Our target was a bacterial DUF4430 domain-containing protein, possibly just one domain of it. The site lay across its beta strands and adjoining loops, and the binder was an antibody Fv.

The target sequence: MFNSTKVRTAITALAVSVTAFAGVAGAQAAGKSDTKVSIKGDNGDYYGYVKSSDADNCANGRLVKVFKQKGSDQDPKHDLKIGTDTAQPNGTKYMWAIGNSGYKHGKFYAKVGKTDMCKGATSKTIER

The starting heavy and light chains: VH: EVQLVESGGGLVQPKGSLKLSCAASGFTFSDYWMNWVRQAPGKGLEWVARINKKPFSYATYYADSVKDRFTISRDDSQSMLYLQMNNLKTEDTAMYYCVRETFTVADGVTSSYFDYWGQGTLVTVSA VL: DIQMTQSTSSLSASLGDRVTISCRASQDIENFLNWYQQKPDGTVKVLIYYASNLASGVPSRFSGSGSGTDYSLTISNLEQEDIATYFCQQGLTASLTFGGGTKLEIK

The predicted pose of the binder on its target:
């Protein structure tokens, strides 16, 4: 992507010649933004929301994986991944949805992985 | 037999409005997510809009090219899908297809695809 | 939006040939990739879903492969009824996108 949003011009560091230069450097975010993910569902239809204080980067379009839990604990490495979706704007929230999965009974949860800017999250398990 | 029959296409001037309908039969309409897909003359397919089923609060999604101008809706009691098109542009000239979306499990993963397509209704936007 | 590229817009082949149609995504789409056939009369049907799974009623001469950003549709024994335009479509995001299509003709 040659026309990336990243500026590659040889603009010197003094392109930040704004007089708040030292304060701006100290204000740079040091950590990743929080994420929360929820799950609801019935009869093979599952849905929920992704929430973050930095919704534009961490909720909008966030990839959600949905699992059927095999044991007493959530184990994403060995639990059955039954589907994925990206959370999309739905009113003021960011909704993900997987319809007609065929998985009507069992224990289910949703997971979002960490990204460069965003912490991961895992929902509570629901039983159906 | 699954059938999707579009209607309401025609000739309209720029900035005009048109409402498309799709009559569904041969399946339980309320169980499915529904879509509109369009194809400009001599061009490829372009997804336009989706409306989810009731358990998903009838959530709607739009392509950027039509957002804020088009409204997808459904009437489950009559098995009808609609597309209200406002502020039409010449770029909206296309065959508009009513499309059913179904989910299936493949390799332990639920995925979706468009399993039934209507015959289309032609919308022509010209001065 | 995820861009889907079918670099070959038109393809000519003989009956009985093995034909491969390519599709590239602008990012990893995790096998959420479908293939559709549009016949000359405009009718559309799904061929392949989730990269490699044959849809109901589709002949076994059709197959799908690929992963990540690169996907292919293969027709192993080209027949007259395979004259059509073939579209890939990503289903990872709610803003669904199609490739530009590959028109297949029998020479």
């Amino acid at each position: 992507m040659f026309n990336s949003t990243k500026v590659r011009t040889a603009i010197t560091a003094l392109a930040v010649s704004v007089t708040a230069f030292a304060g701006v450097a100290g204000a740079q975010a040091a950590g990743k933004s929080d994420t929360k993910v929820s799950i609801k569902g019935d009869n093979g239809d599952y849905y929920g929301y992704v929430k973050s204080s930095d919704a534009d980067n961490c909720a909008n379009g966030r990839l959600v994986k949905v699992f059927k839990q095999k044991g007493s604990d959530q184990d994403p490495k060995h639990d059955l991944k039954i589907g994925t979706d990206t959370a999309q704007p739905n009113g003021t929230k960011y909704m993900w949805a997987i319809g007609n999965s065929g998985y009507k009974h069992g224990k289910f949860y949703a997971k979002v992985g960490k990204t460069d800017m965003c912490k991961g999250a895992t929902s509570k398990t629901i039983e159906r | 037999e699954v059938q999707l029959v579009e209607s309401g296409g025609g000739l309209v001037q720029p900035k005009g409005s048109l409402k498309l309908s799709c009559a569904a039969s041969g399946f339980t309409f309320s169980d499915y997510w529904m879509n509109w897909v369009r194809q400009a003359p001599g061009k490829g397919l372009e997804w336009v809009a989706r409306i989810n089923k009731k358990p998903f609060s009838y959530a709607t999604y739009y392509a950027d090219s039509v957002k804020d101008r088009f409204t997808i809706s459904r009437d489950d009691s009559q098995s009808m899908l609609y597309l209200q098109m406002n502020n039409l542009k010449t770029e909206d000239t296309a065959m508009y297809y009513c499309v059913r979306e179904t989910f299936t499990v493949a390799d332990g993963v639920t995925s979706s695809y468009f399993d039934y397509w209507g015959q289309g209704t032609l919308v022509t936007v010209s001065a | 939006d995820i861009q889907m590229t079918q670099s070959t817009s038109s393809l000519s082949a003989s009956l009985g040939d093995r034909v491969t149609i390519s599709c590239r995504a602008s990012q990893d789409i995790e096998n959420f990739l479908n293939w559709y056939q549009q016949k000359p009369d405009g009718t559309v049907k799904v061929l392949i879903y989730y990269a490699s799974n044959l849809a109901s009623g589709v002949p076994s001469r059709f197959s799908g492969s690929g992963s990540g950003t690169d996907y292919s549709l293969t027709i192993s024994n080209l027949e007259q009824e395979d004259i059509a335009t073939y579209f890939c479509q990503q289903g990872l995001t709610a803003s669904l996108t199609f490739g530009g299509g590959t028109k297949l003709e029998i020479k």

Numbering is sequential along each chain, and residues marked heavy or light are the antibody's. Every structure and outcome here was computed, and none was tested experimentally.

What happened to predicted binding in round one, with heavy T110D, was that it went down. This CDR-H3 threonine had hydrogen-bonded to the backbone of target I82 through both its backbone and its hydroxyl, while resting against target I98 and S101. With aspartate, no reliable pose emerged, perhaps because a charge is costly to bury beside isoleucines.

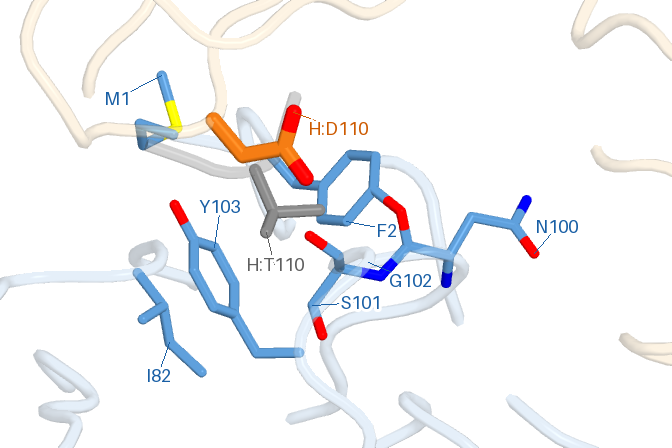
Heavy T110D near target I82 and S101, with the old side chain gray, the new one orange and target residues blue. Throughout, dashed lines are the polar contacts of just the one model drawn; the text follows the consensus of the predictions, so the two can differ.

Carrying heavy F103Y + light L92M, the binder in round two was probably weaker than the reference, our best design so far. The phenylalanine had covered target G99 and N100, and the leucine had met target L63. The variant could not be placed confidently, and neither substitution could be blamed alone.

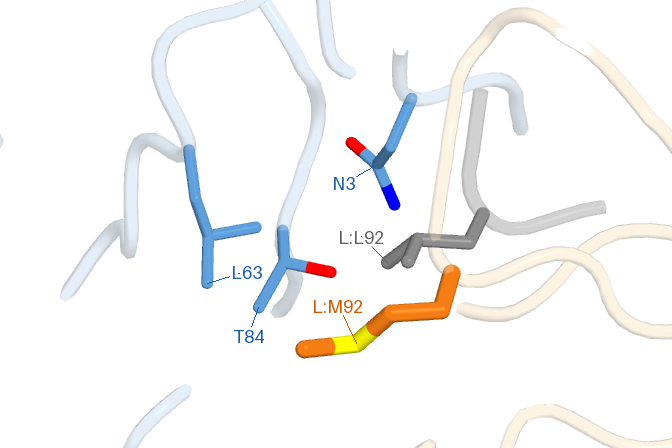
Light L92M near target L63 and T84.

In round three, the light T93G variant's predicted binding outperformed the reference, which it replaced. The CDR-L3 threonine had leaned on target T86, whereas glycine only grazed target D85 and T86. Next door, however, the backbone of light A94 gained a hydrogen bond to target D85, suggesting that glycine let the loop settle differently.

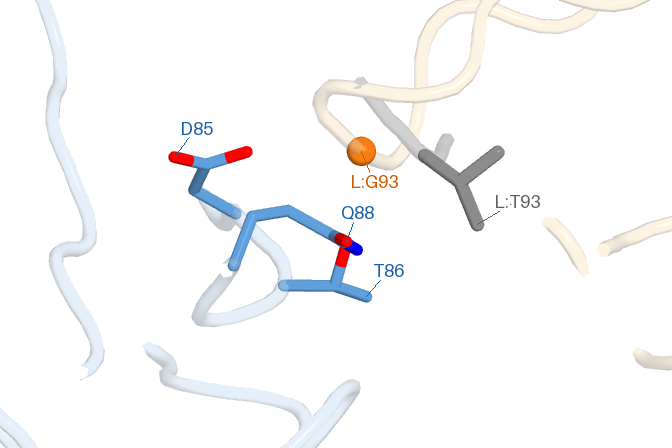
Light T93G beside target D85, T86 and Q88.

Round four gave reason to expect that heavy K53R made binding weaker. The CDR-H2 lysine had formed a salt bridge with target D45 and a hydrogen bond to target N100. Arginine kept the charge but left the pose uncertain, so its broader tip may have fitted poorly.

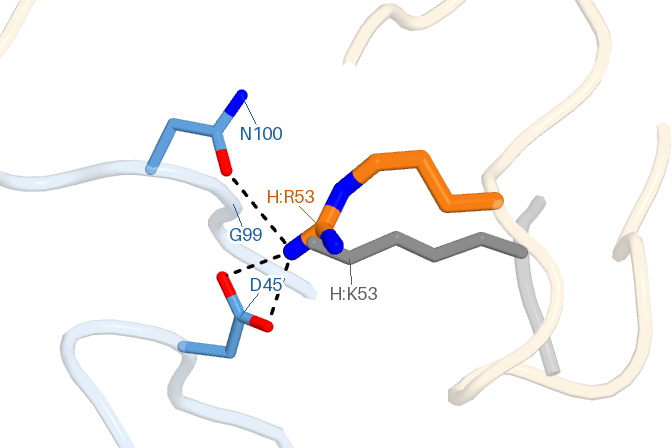
Heavy K53R near target D45 and N100.

With heavy V109I in round five, predicted binding went up, and the substitution was kept. Valine in CDR-H3 had merely brushed target K81, I82 and G83, while isoleucine packed against target K81, plausibly through its extra carbon. The gain came even though light A94 lost its new hydrogen bond.

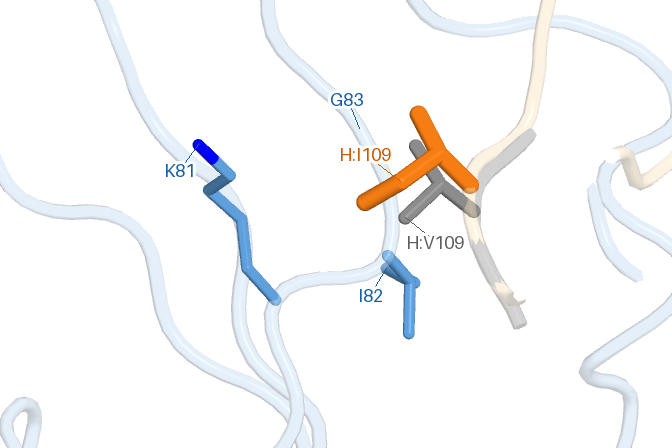
Heavy V109I alongside target K81, I82 and G83.

Carrying heavy I109R, the antibody in round six was predicted to be a far weaker binder than the reference. Packing against target K81 gave way to an unresolved pose. Repulsion between arginine and that lysine was a reasonable explanation.

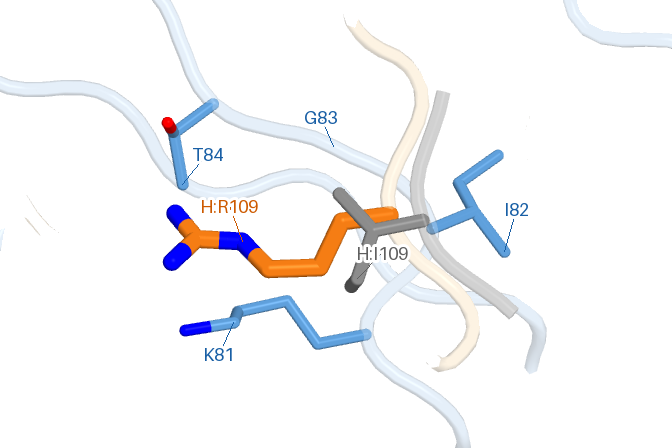
Heavy I109R, laid onto the earlier design's pose, near target K81 through T84.

In round seven, the modelled binding of heavy F103L + light F32Y + light A94N underperformed the reference by a wide margin. The original residues had rested on target G99, T84 and Q88, respectively. With no dependable pose for the variant, the contacts could not explain the drop.

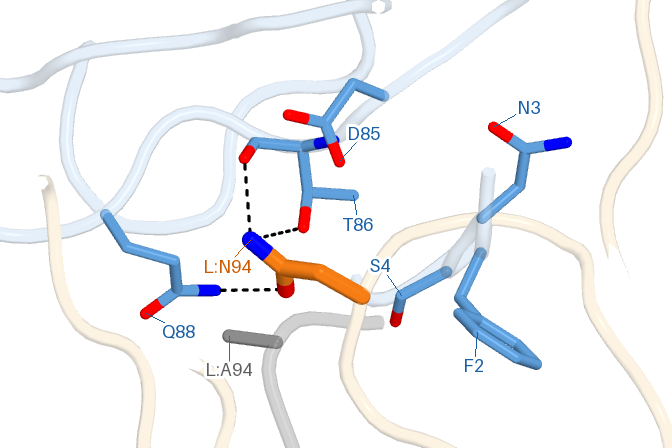
Light A94N near target D85, T86 and Q88.

There was reason to expect stronger binding from heavy S112P + light F32Y + light A94S in round eight, and this became the reference. Light Y32, in CDR-L1, kept the packing on target T84 and added a hydrogen bond to its backbone. Light S94 lay against target Q88, as alanine had. Heavy position 112 made no lasting contact before or after, though proline may have stiffened CDR-H3.

Elsewhere, light L92 gained packing on target T84 and D85, and the backbone of heavy D31 regained a starting hydrogen bond to target N100. No substitution could take sole credit, but the tyrosine, shared with the previous round, was evidently tolerable in this company.

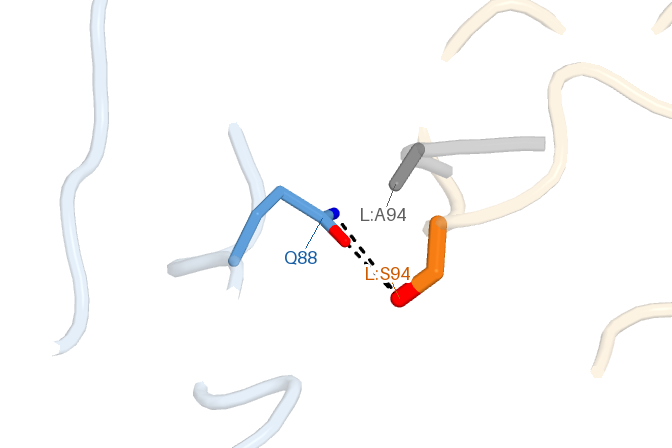
Light A94S beside target Q88.

What happened with light G93L in round nine was that predicted binding fell sharply. Glycine had only skimmed target T86 and Q88, and leucine yielded no trustworthy pose. Since glycine had also beaten threonine, this position seemed to need smallness or backbone freedom.

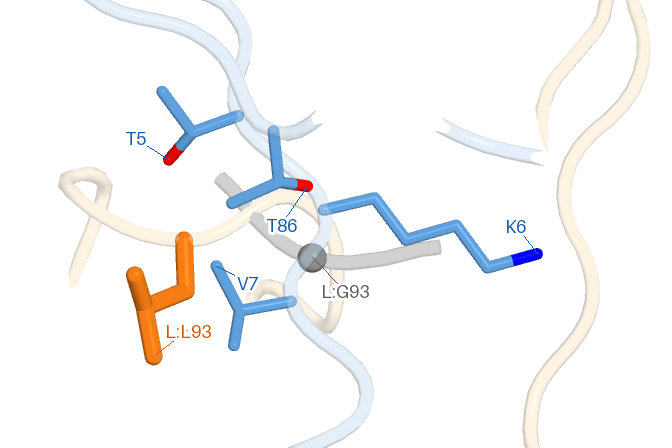
Light G93L with target T5, K6, V7 and T86.

Carrying the reversions heavy I109V + light G93T + light S94A, the binder in round ten was computed to be weaker than the reference. Valine gave up close packing on target K81 and I82, threonine returned to target T86, and alanine stayed against target Q88. Light L92 lost its packing on target D85 and T86. Heavy W33 reached target I98 and light E30 formed a salt bridge with target K65, but these gains apparently did not compensate.

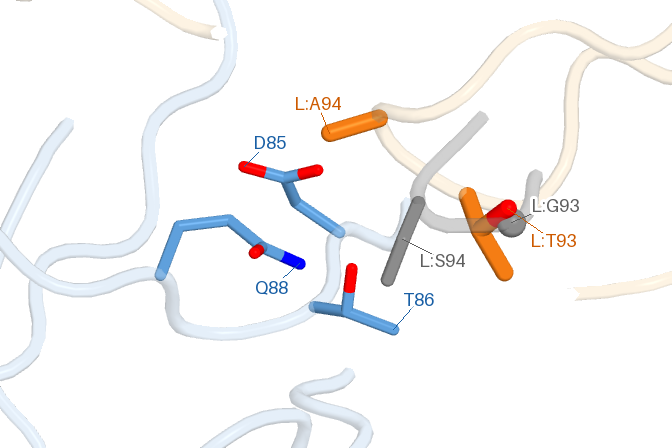
Light S94A + light G93T near target D85, T86 and Q88, with the old binder laid onto the new pose.

In round eleven, the heavy F56V variant's predicted binding underperformed the reference. The CDR-H2 ring had spread over target D45, Y47, M95, A97, I98 and G99, while valine reached only target D45 and Y47. Other contacts shifted too, including loss of the light Y32 hydrogen bond, but the simplest reading was that valine left a largely nonpolar patch uncovered.

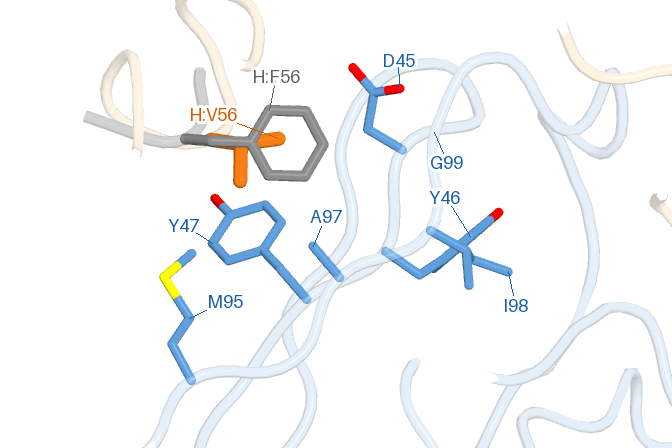
Heavy F56V with target D45, Y47, M95 and A97 through G99.

Round twelve gave reason to expect that heavy D31L + heavy A59N + heavy G108Q made binding much weaker. The aspartate and glycine had used their backbones to hydrogen-bond to target N100 and Y103, respectively, and the alanine had nestled against target M95. The replacements may have disturbed the loops, but without a credible pose the cause remained open.

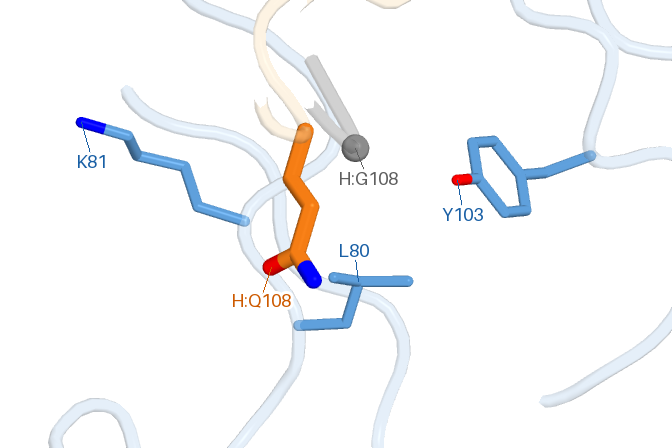
Heavy G108Q near target L80, K81 and Y103.

With heavy A59R + heavy V105G + heavy G108E in round thirteen, predicted binding went down steeply. Arginine extended beyond alanine's contact with target M95, hydrogen-bonding to the backbones of target Q88, P89 and M95. Glutamate preserved the backbone bond to target Y103, but glycine surrendered valine's packing on that ring. Meanwhile heavy F56, I109 and T110 lost packing on target M95, K81 and I98, respectively. The new polar contacts seemingly could not repay the lost fit.

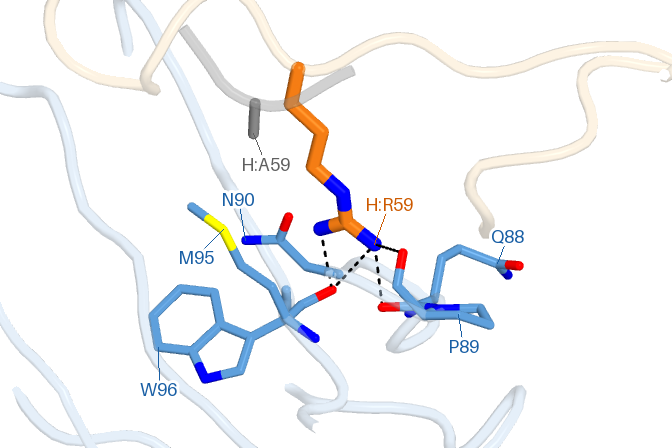
Heavy A59R among target Q88, P89, N90 and M95.

Carrying heavy V105F, the antibody in round fourteen was expected to be a weaker binder than the reference. Valine had sat against target Y103, and phenylalanine also reached target S101 and G102. The added contact did not explain the decline, although the ring may have crowded this loop.

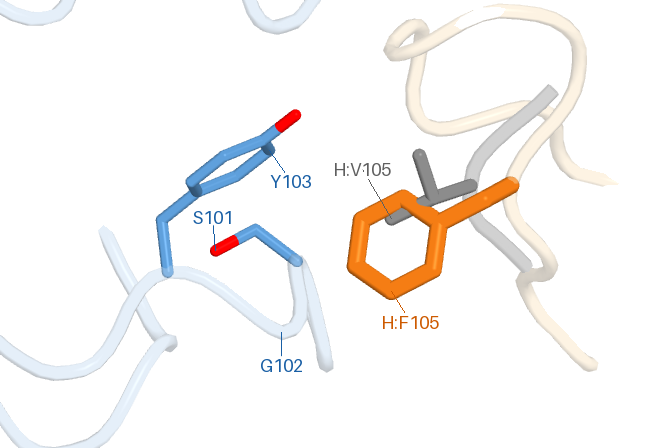
Heavy V105F beside target S101, G102 and Y103.

In round fifteen, the predicted binding of heavy T110V + light S95P far outperformed the reference, and both substitutions were kept. Valine replaced threonine's hydroxyl with a methyl, losing the side-chain hydrogen bond but preserving the backbone pairing with target I82. Its packing widened from target I98 and S101 to include target I82 and Y103, consistent with a hydrophobic niche. Proline lightly touched target Q88, where serine had made no steady contact, and may have braced CDR-L3.

The backbone of light L92 gained a hydrogen bond to target T84, while light Y32 lost its own and heavy I109 lost packing on target K81. Heavy W33 again reached target I98, and light E30 paired with target K65, though both contacts had also appeared in losing variants. The contributions of valine and proline could not be separated.

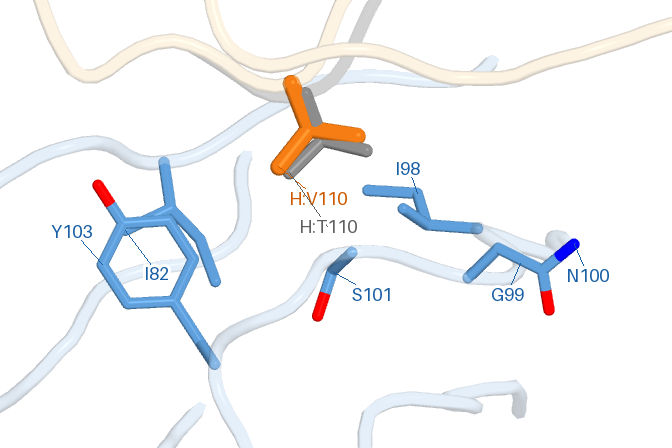
Heavy T110V among target I82, I98, S101 and Y103.

That design was the overall best, predicted to bind far better than the start. It carried heavy V109I + T110V + S112P and light F32Y + T93G + A94S + S95P.

Its sequences: VH: EVQLVESGGGLVQPKGSLKLSCAASGFTFSDYWMNWVRQAPGKGLEWVARINKKPFSYATYYADSVKDRFTISRDDSQSMLYLQMNNLKTEDTAMYYCVRETFTVADGIVSPYFDYWGQGTLVTVSA VL: DIQMTQSTSSLSASLGDRVTISCRASQDIENYLNWYQQKPDGTVKVLIYYASNLASGVPSRFSGSGSGTDYSLTISNLEQEDIATYFCQQGLGSPLTFGGGTKLEIK

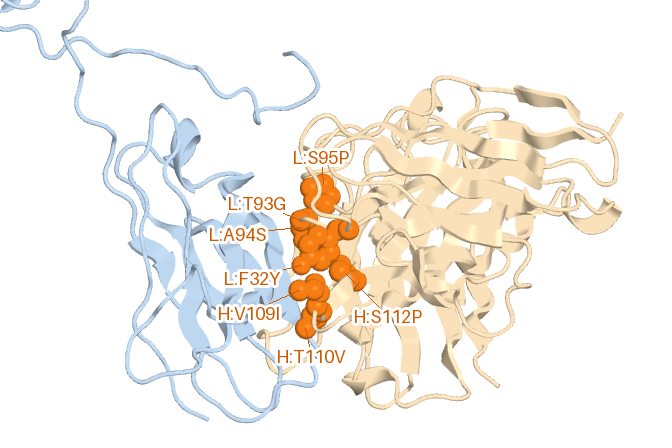
The final complex, with the target pale blue, the binder pale orange and side chains that differ from the start as orange spheres.

So what did this target want? In CDR-H3, the predictions favored backbone pairing with target I82 and moderately sized hydrophobic residues, heavy V105, I109 and V110, with heavy F103 retained over target G99. In CDR-H2, they favored lysine at heavy 53 opposite target D45 and a broad aromatic ring at heavy 56. Along target T84 to Q88, they favored glycine at light 93, accompanied in the best design by packing from light Y32 and hydrogen bonds from light L92 and S94.

They disfavored arginine at heavy 53 or 109, aspartate at heavy 110, extra bulk at heavy 105 or light 93, and a smaller side chain at heavy 56. Above all, they appeared to reward side chains sized to let the loops lie close to the target, since extra contacts alone did not ensure better predicted binding.